Designing a minibinder against a Nonomuraea signal transduction histidine kinase

The target is a signal transduction histidine kinase from Nonomuraea, possibly a single domain of it.

Target sequence: MRGGRSLAETLGEDLDEWSARTGITVETWALPDHDVPPRLADGIRRALREALANVERFSRPRVVSVAITVSPSGLRMTVADDGEGTGWELAGLRAVFAELGGRVSANHLPGQGTTLTGVVARAR

Starting binder sequence: SFDTSNLTPEQKKKLAKVKKSMKKPKVKSKKELEVNLKKLKEVFPEDTEVVDQLEKMLDDYTENAYVVEILLRAIVRKIDQ

Predicted complex (target, then binder):
């Protein structure tokens, strides 16, 4: 039983609203299939917002792909675009992942767009 | 970079199979991903560094399947231009 919208529904709405506003297509590969503690949920939403802001501001792609999973090994977030921009500003993303106890990096493959990978290992 | 200007008919056929496999955003089995990555290396034997990295990520398939799928689809999309 849910007392409100699930994390997956909330993230999906965030992605739909962003896509409608920017005209950038979102391919959603995975969203968390269960709720998580509020602090982690808030961190995931902030991280997604920061990643999408970078896509919008610096990459200008036609498509962005998103996968966000939470498993016994922790949180994994992947945001990959097919744009041409470089120079993502990672300070905000690094701050969010640091608050969660994780790390984040972005890679620019030759001839490809930017791929963000963020991870938070399971806390004991 | 993935240059298609001088592909042999056999390489074009392999590329077409990879493209068909990657048509929708769906996670494939480890074996299916390995097959697709091997085909890409056979099509682009001089540009294997990215594909080799994806293959290594499959050593931990449970954790990396989505990243590999997403990056492979992005590569295929860029090849199509």
């Amino acid at each position: 039983m849910r007392g409100g919208r699930s994390l997956a529904e909330t993230l999906g709405e965030d992605l739909d609203e962003w896509s409608a506003r920017t005209g950038i297509t979102v391919e959603t590969w995975a969203l968390p299939d269960h709720d998580v503690p509020p602090r982690l949920a808030d961190g995931i939403r902030r991280a997604l917002r920061e990643a999408l802001a970078n896509v919008e501001r610096f990459s200008r792609p036609r498509v962005v792909s998103v996968a966000i999973t939470v498993s016994p090994s922790g949180l994994r977030m992947t945001v990959a675009d097919d744009g041409e921009g470089t120079g993502w500003e990672l300070a905000g993303l690094r701050a969010v992942f640091a608050e969660l106890g994780g790390r984040v990096s972005a890679n620019h493959l030759p001839g490809q767009g930017t791929t963000l990978t963020g991870v938070v290992a399971r806390a004991r | 970079s993935f240059d298609t200007s001088n592909l042999t008919p056999e390489q074009k056929k392999k590329l077409a199979k990879v493209k068909k496999s990657m048509k929708k955003p769906k996670v494939k089995s480890k074996k299916e991903l390995e097959v697709n990555l091997k085909k890409l290396k056979e099509v682009f034997p001089e540009d294997t560094e990215v594909v080799d990295q994806l293959e290594k990520m499959l050593d931990d398939y449970t954790e990396n399947a989505y990243v590999v799928e997403i990056l492979l689809r992005a590569i295929v999309r860029k090849i199509d231009q």

All structures and outcomes here come from a computational model, so they are plausible predictions that remain untested by experiment.

Q: The first step makes the replacement Y66A in the binder's fourth helix. What happens?

A: Predicted binding is reduced. Y66 lies against target W29, A30, A67 and T69, and with alanine there the model cannot place the binder reliably. The broad ring probably fills a surface that a methyl group cannot cover. The starting design remains the parent sequence.

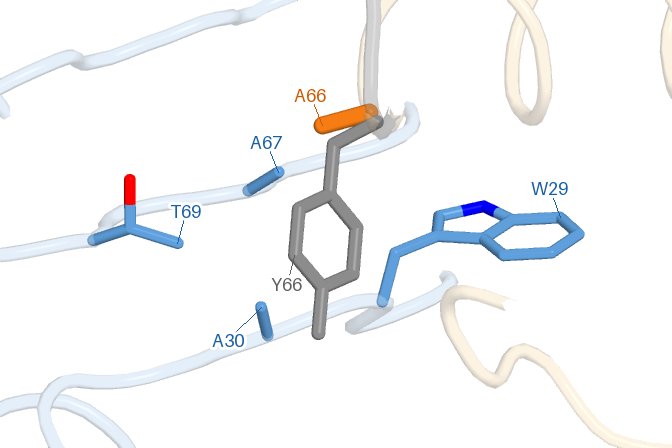
Y66A beside target W29, A30, A67 and T69, with the old side chain in gray, the new one in orange and target residues in blue. The close-ups each come from a single predicted structure, whose polar contacts are dashed; the text goes by what most predictions agree on, which may be fewer bonds.

Q: How does the binder fare with P25E+Y66D?

A: It is a far poorer predicted binder, with no dependable docking position. In the parent, loop residue P25 and helical Y66 both rest on target W29. Acidic side chains probably suit this largely nonpolar patch badly, although the two effects cannot be separated. Neither replacement is kept.

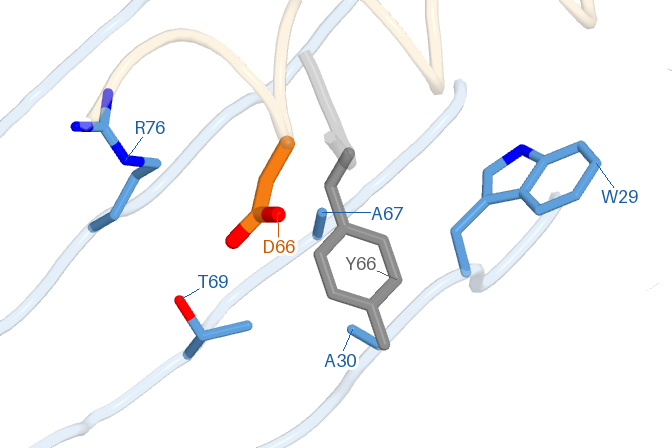
Y66D near target W29, A30, A67, T69 and R76.

Q: What is the effect of V68I, in the fourth helix?

A: The modelled interface improves. Neither valine nor isoleucine here makes steady contact with the target. Elsewhere, binder V50, Q53 and E63 gain packing against target P110, L109 and R76 respectively, while binder L71 and K78 ease away from target T115 and Q112. The larger side chain may adjust how the binder's helices sit, but the contacts do not establish a cause. V68I enters the parent sequence.

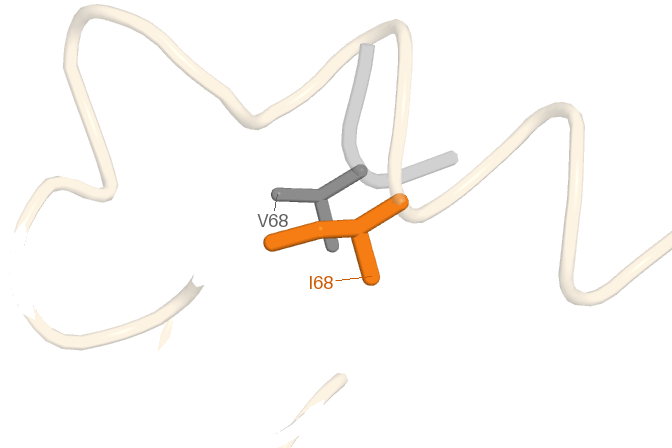
V68I, with no target residue close enough to be drawn.

Q: What does L71K+K78R, also in the fourth helix, do?

A: Predicted binding is essentially unchanged. Binder L71 only grazes target L109, Q112 and T115, whereas lysine hydrogen-bonds to T115 and the Q112 backbone. R78 keeps the bond that K78 makes to the target's G111 backbone. Binder V50 and V67 switch packing partners and Q53 loses target L109, which may offset the new bonds. The parent stays as it is.

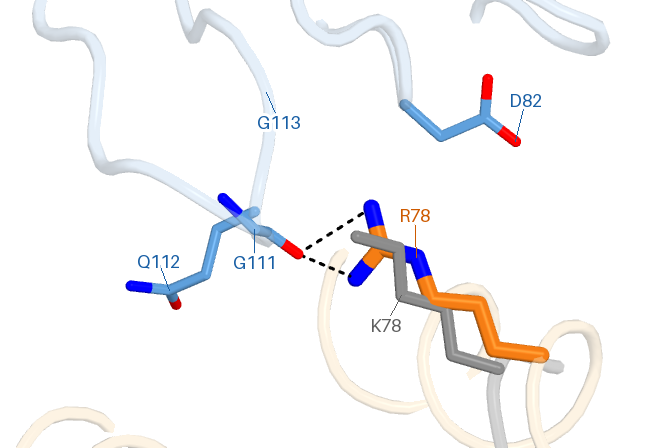
K78R near target D82, G111, Q112 and G113.

Q: What follows from P25A+I70F?

A: The pair is predicted to be severely damaging, and the binder's position becomes uncertain. Both original residues touch target W29, and I70 also meets S65 on a target strand. Phenylalanine may be too bulky there, or losing proline may loosen the binder's loop; this step cannot tell which. Both are discarded.

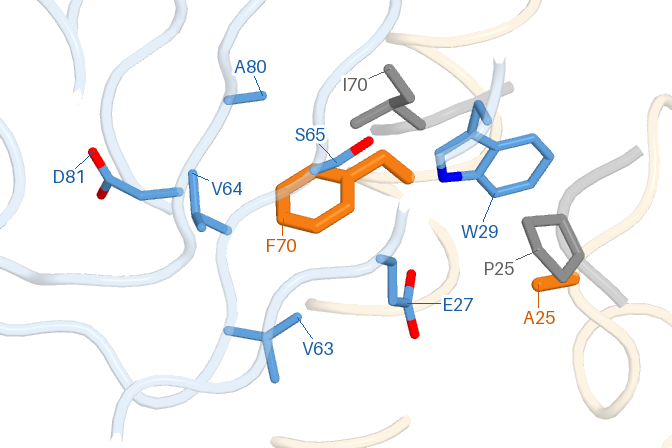
P25A+I70F near target E27, W29, V63, V64, S65, A80 and D81.

Q: The next step puts E63A+A74Q into the fourth helix. What is the outcome?

A: The design is more likely to bind, by the model. Binder E63 has a salt bridge, packing and a backbone hydrogen bond with target R76, which alanine merely brushes. Meanwhile, binder A74, which hardly reaches target Q112, becomes a glutamine that hydrogen-bonds to the target's D81 backbone and lies against D82. The longer polar side chain plausibly helps, but neither replacement is tested alone. Both join the parent sequence.

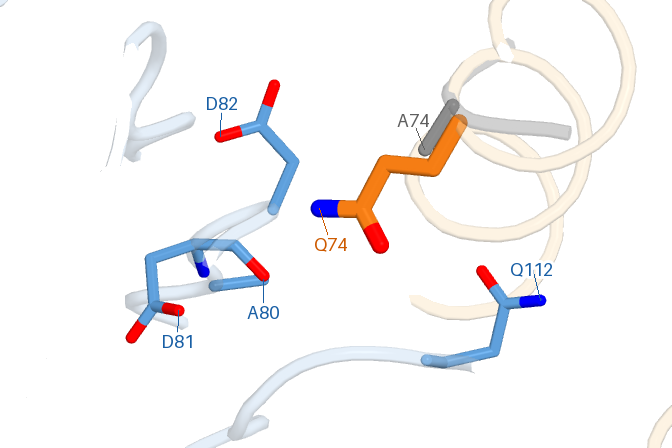
A74Q beside target A80, D81, D82 and Q112.

Q: What happens when that new alanine is replaced, in A63W?

A: The result is a poorer predicted binder. Where alanine skims target R76, tryptophan presses against R76 and V119 and makes a backbone hydrogen bond with R76. Binder L71 also gains contact with target L109. These added contacts do not explain the decline, but they show that touching more of the target is no guarantee of a better prediction. A63 stays.

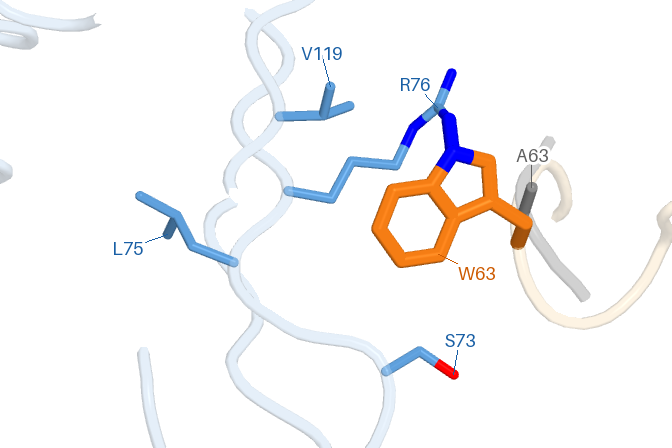
A63W near target S73, L75, R76 and V119.

Q: How does V27Y, in a binder loop, turn out?

A: Predicted binding is reduced. Valine sits just within reach of target W29, while tyrosine finds no steady partner on the target. The loop may accommodate a large ring poorly, though so faint a contact says little about the cause. The parent keeps V27.

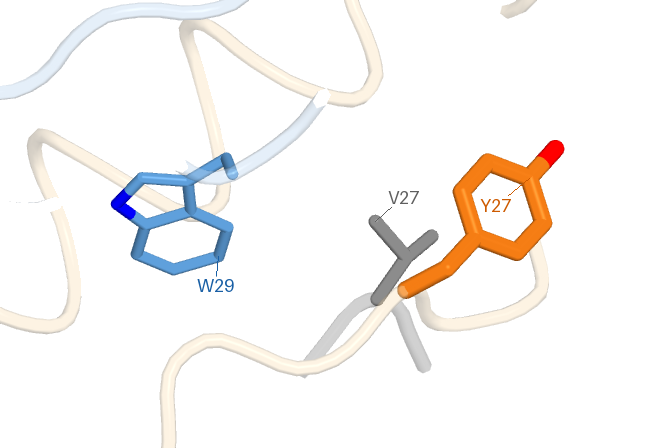
V27Y near target W29.

Q: What does E69S do in the fourth helix?

A: It is predicted to be strongly advantageous. Glutamate and serine both lie against target W29. Binder P25 gains packing with target E27 as binder R73 loses it, though R73 keeps its salt bridge there, and binder L54 and L71 settle onto target L109. A small, neutral side chain may fit better beside the tryptophan, and it removes a negative charge from the neighbourhood of target E27. E69S is carried forward.

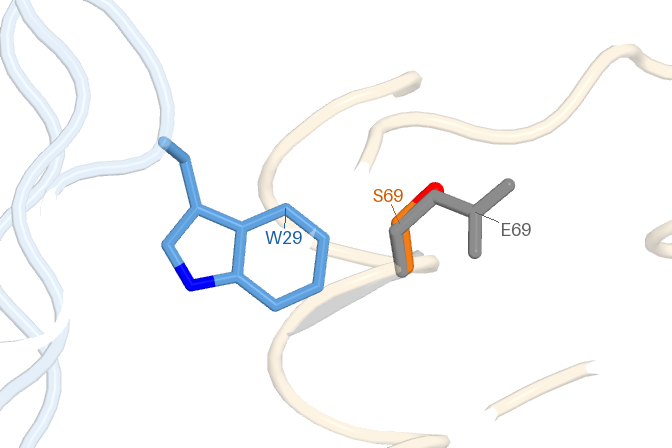
E69S beside target W29.

Q: What is the result of P25F+V50M, in a binder loop and the third helix?

A: The modelled interface deteriorates. P25 rests against target E27 and W29, but phenylalanine makes no lasting contact. Methionine at binder position 50 reaches target L109 and Q112, in place of valine's contact with P110. Binder L54 also loses target L109, and Q74 loses its packing on target D82. Either replacement could be responsible, and neither is retained.

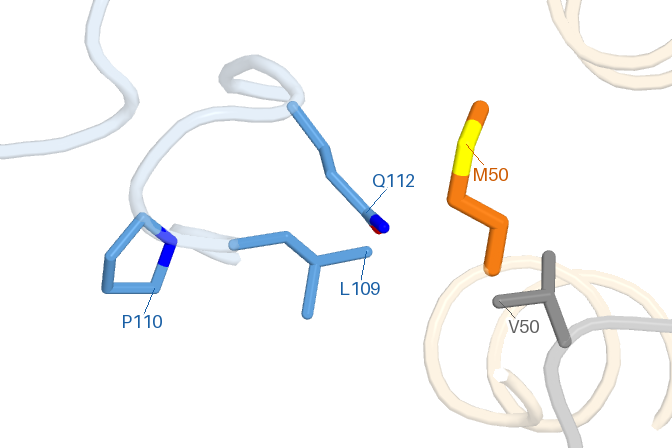
V50M near target L109, P110 and Q112.

Q: How does the parent respond to V27Y+A63E?

A: It becomes less likely to bind, by the model. Tyrosine, like valine, only grazes target W29. Glutamate restores the salt bridge, packing and backbone hydrogen bond with target R76 that alanine lacks. Since V27Y alone is unfavorable in an earlier parent, it may account for the decline, and the recovered salt bridge does not rescue the pair. The parent is unchanged.

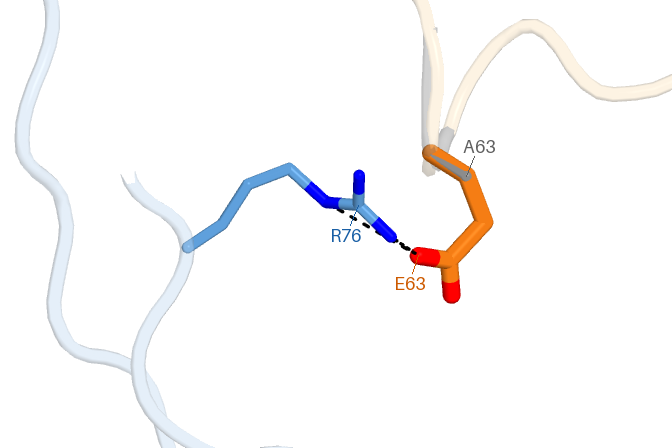
A63E beside target R76.

Q: What comes of reversing a charge in the fourth helix with K78D?

A: The replacement is predicted to be tolerated. Lysine's hydrogen bond to the target's G111 backbone disappears, and aspartate only skims target R62. Binder Q74 gains a hydrogen bond to target Q112, and binder V50 shifts from target P110 to L109. A positive charge appears unnecessary here, but with no clear gain the parent keeps K78.

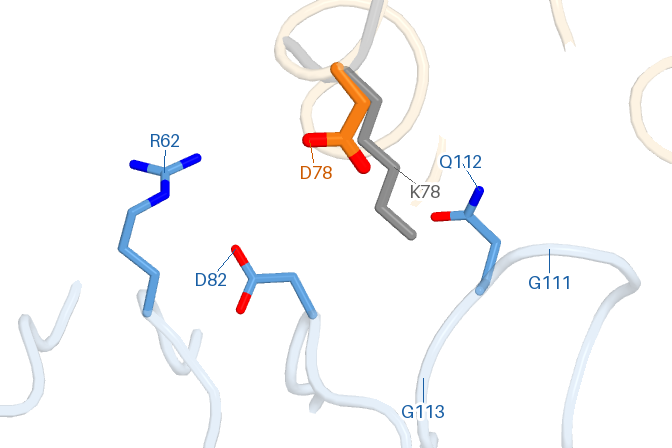
K78D near target R62, D82, G111, Q112 and G113.

Q: What about shortening a fourth-helix side chain with L71V?

A: Predicted binding stays about the same. Valine keeps leucine's contact with target L109 and adds Q112. Binder Q53 and V67 pick up target P110 and T115 respectively, while binder L54 loses L109. The packing around this target loop seems able to rearrange at little cost. L71 remains.

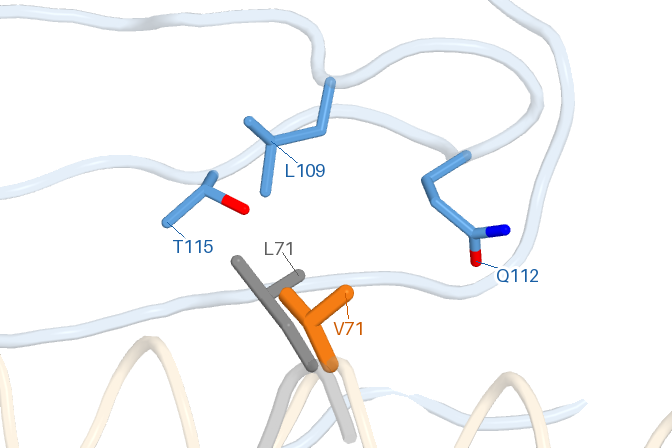
L71V near target L109, Q112 and T115.

Q: What is the effect of R73V+K78H, both in the fourth helix?

A: The modelled interface is neither clearly better nor worse. Valine preserves the contact of binder R73 with target W29 but gives up its salt bridge to E27. Histidine trades the bond from binder K78 to the target's G111 backbone for packing against D82, which binder Q74 loses. Neither original polar link seems essential, perhaps in part because binder R77 also pairs with target E27. The replacements are not adopted.

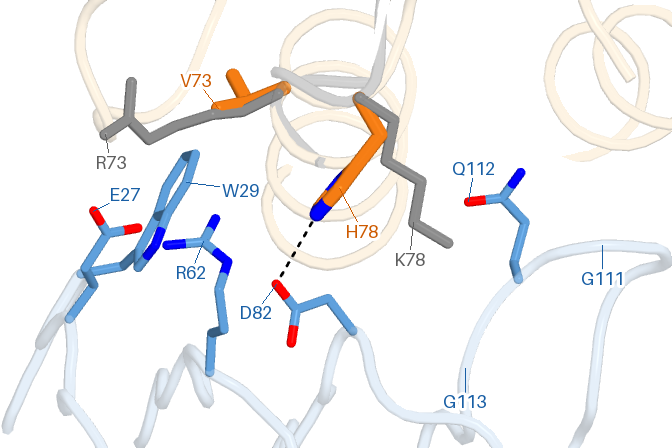
R73V+K78H near target E27, W29, R62, D82, G111, Q112 and G113.

Q: How does Q53E, in the third helix, fare?

A: It is predicted to be tolerated, without clear benefit. Glutamine and glutamate both lie against target L109. Their shapes are similar, so this contact probably depends more on shape than on charge. The parent retains Q53.

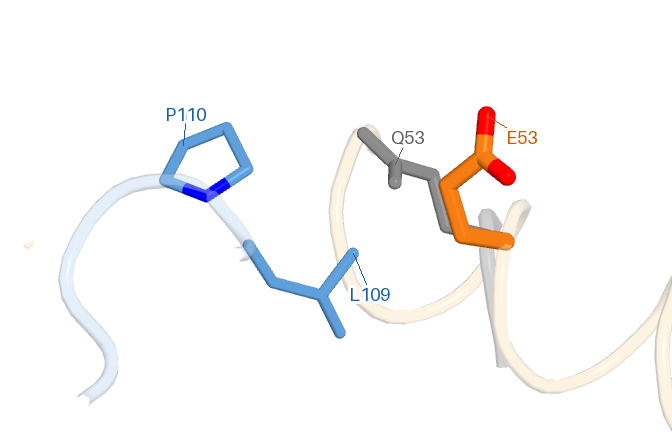
Q53E near target L109 and P110.

Q: What happens with I70A, in the fourth helix?

A: The replacement is predicted to be damaging. Isoleucine spans target W29 and S65, whereas alanine reaches only W29. Binder Q74 gains a hydrogen bond to S65 and K78 gains contact with target D82, but binder L54 loses target L109. The smaller side chain probably leaves the space over the target's strands underfilled. I70 stays.

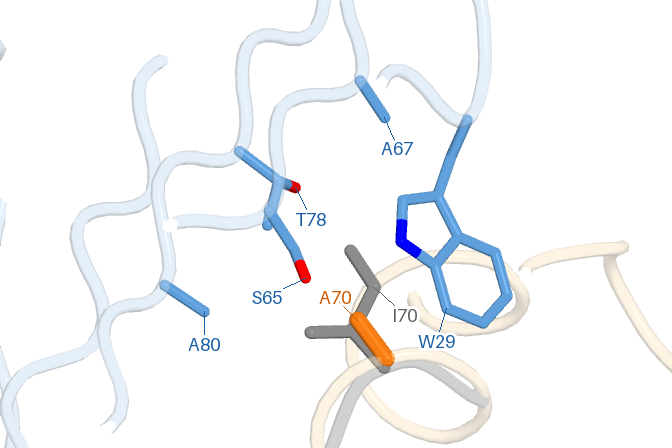
I70A near target W29, S65, A67, T78 and A80.

The best design overall carries E63A+V68I+E69S+A74Q and is a far better predicted binder than the starting design, with a confidently modelled interface.

Final binder sequence: SFDTSNLTPEQKKKLAKVKKSMKKPKVKSKKELEVNLKKLKEVFPEDTEVVDQLEKMLDDYTANAYVISILLRQIVRKIDQ

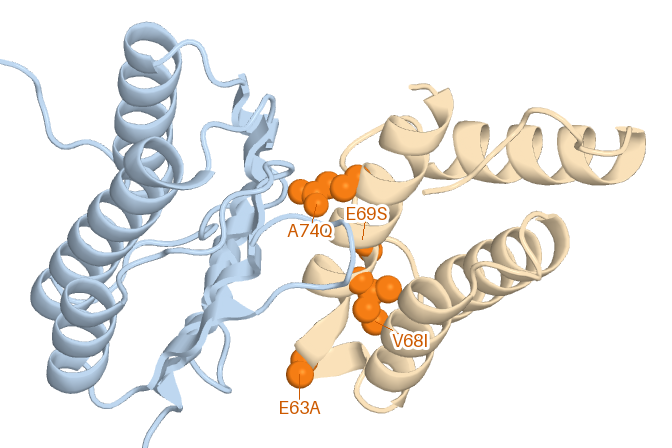
The whole final complex, with the target in pale blue, the binder in pale orange and side chains that differ from the start as orange spheres.

The predictions favor a binder whose fourth helix covers target W29 and the neighbouring strands. They favor a broad aromatic ring at binder position 66, a medium-sized branched hydrophobic residue at 70, and a small neutral serine over glutamate at 69. Isoleucine is preferred to valine at 68, apparently indirectly. Alanine at 63 and glutamine at 74 are favored as a pair, with the glutamine finally bonding to the target's A80 backbone and touching D82.

Binder V50, Q53, L54 and L71 meet the target loop at L109 and P110, while binder R73 and R77 pair with target E27. The model accepts some variation at binder positions 53, 71, 73 and 78.

The predictions argue against shrinking binder Y66 or I70 to alanine, and against tryptophan at 63 or tyrosine at 27. Binder P25 is safest kept, since every design replacing it fares worse in the model, although each also carries another change. Across these steps, extra hydrogen bonds and salt bridges are a less dependable guide to predicted binding than a close fit around target W29.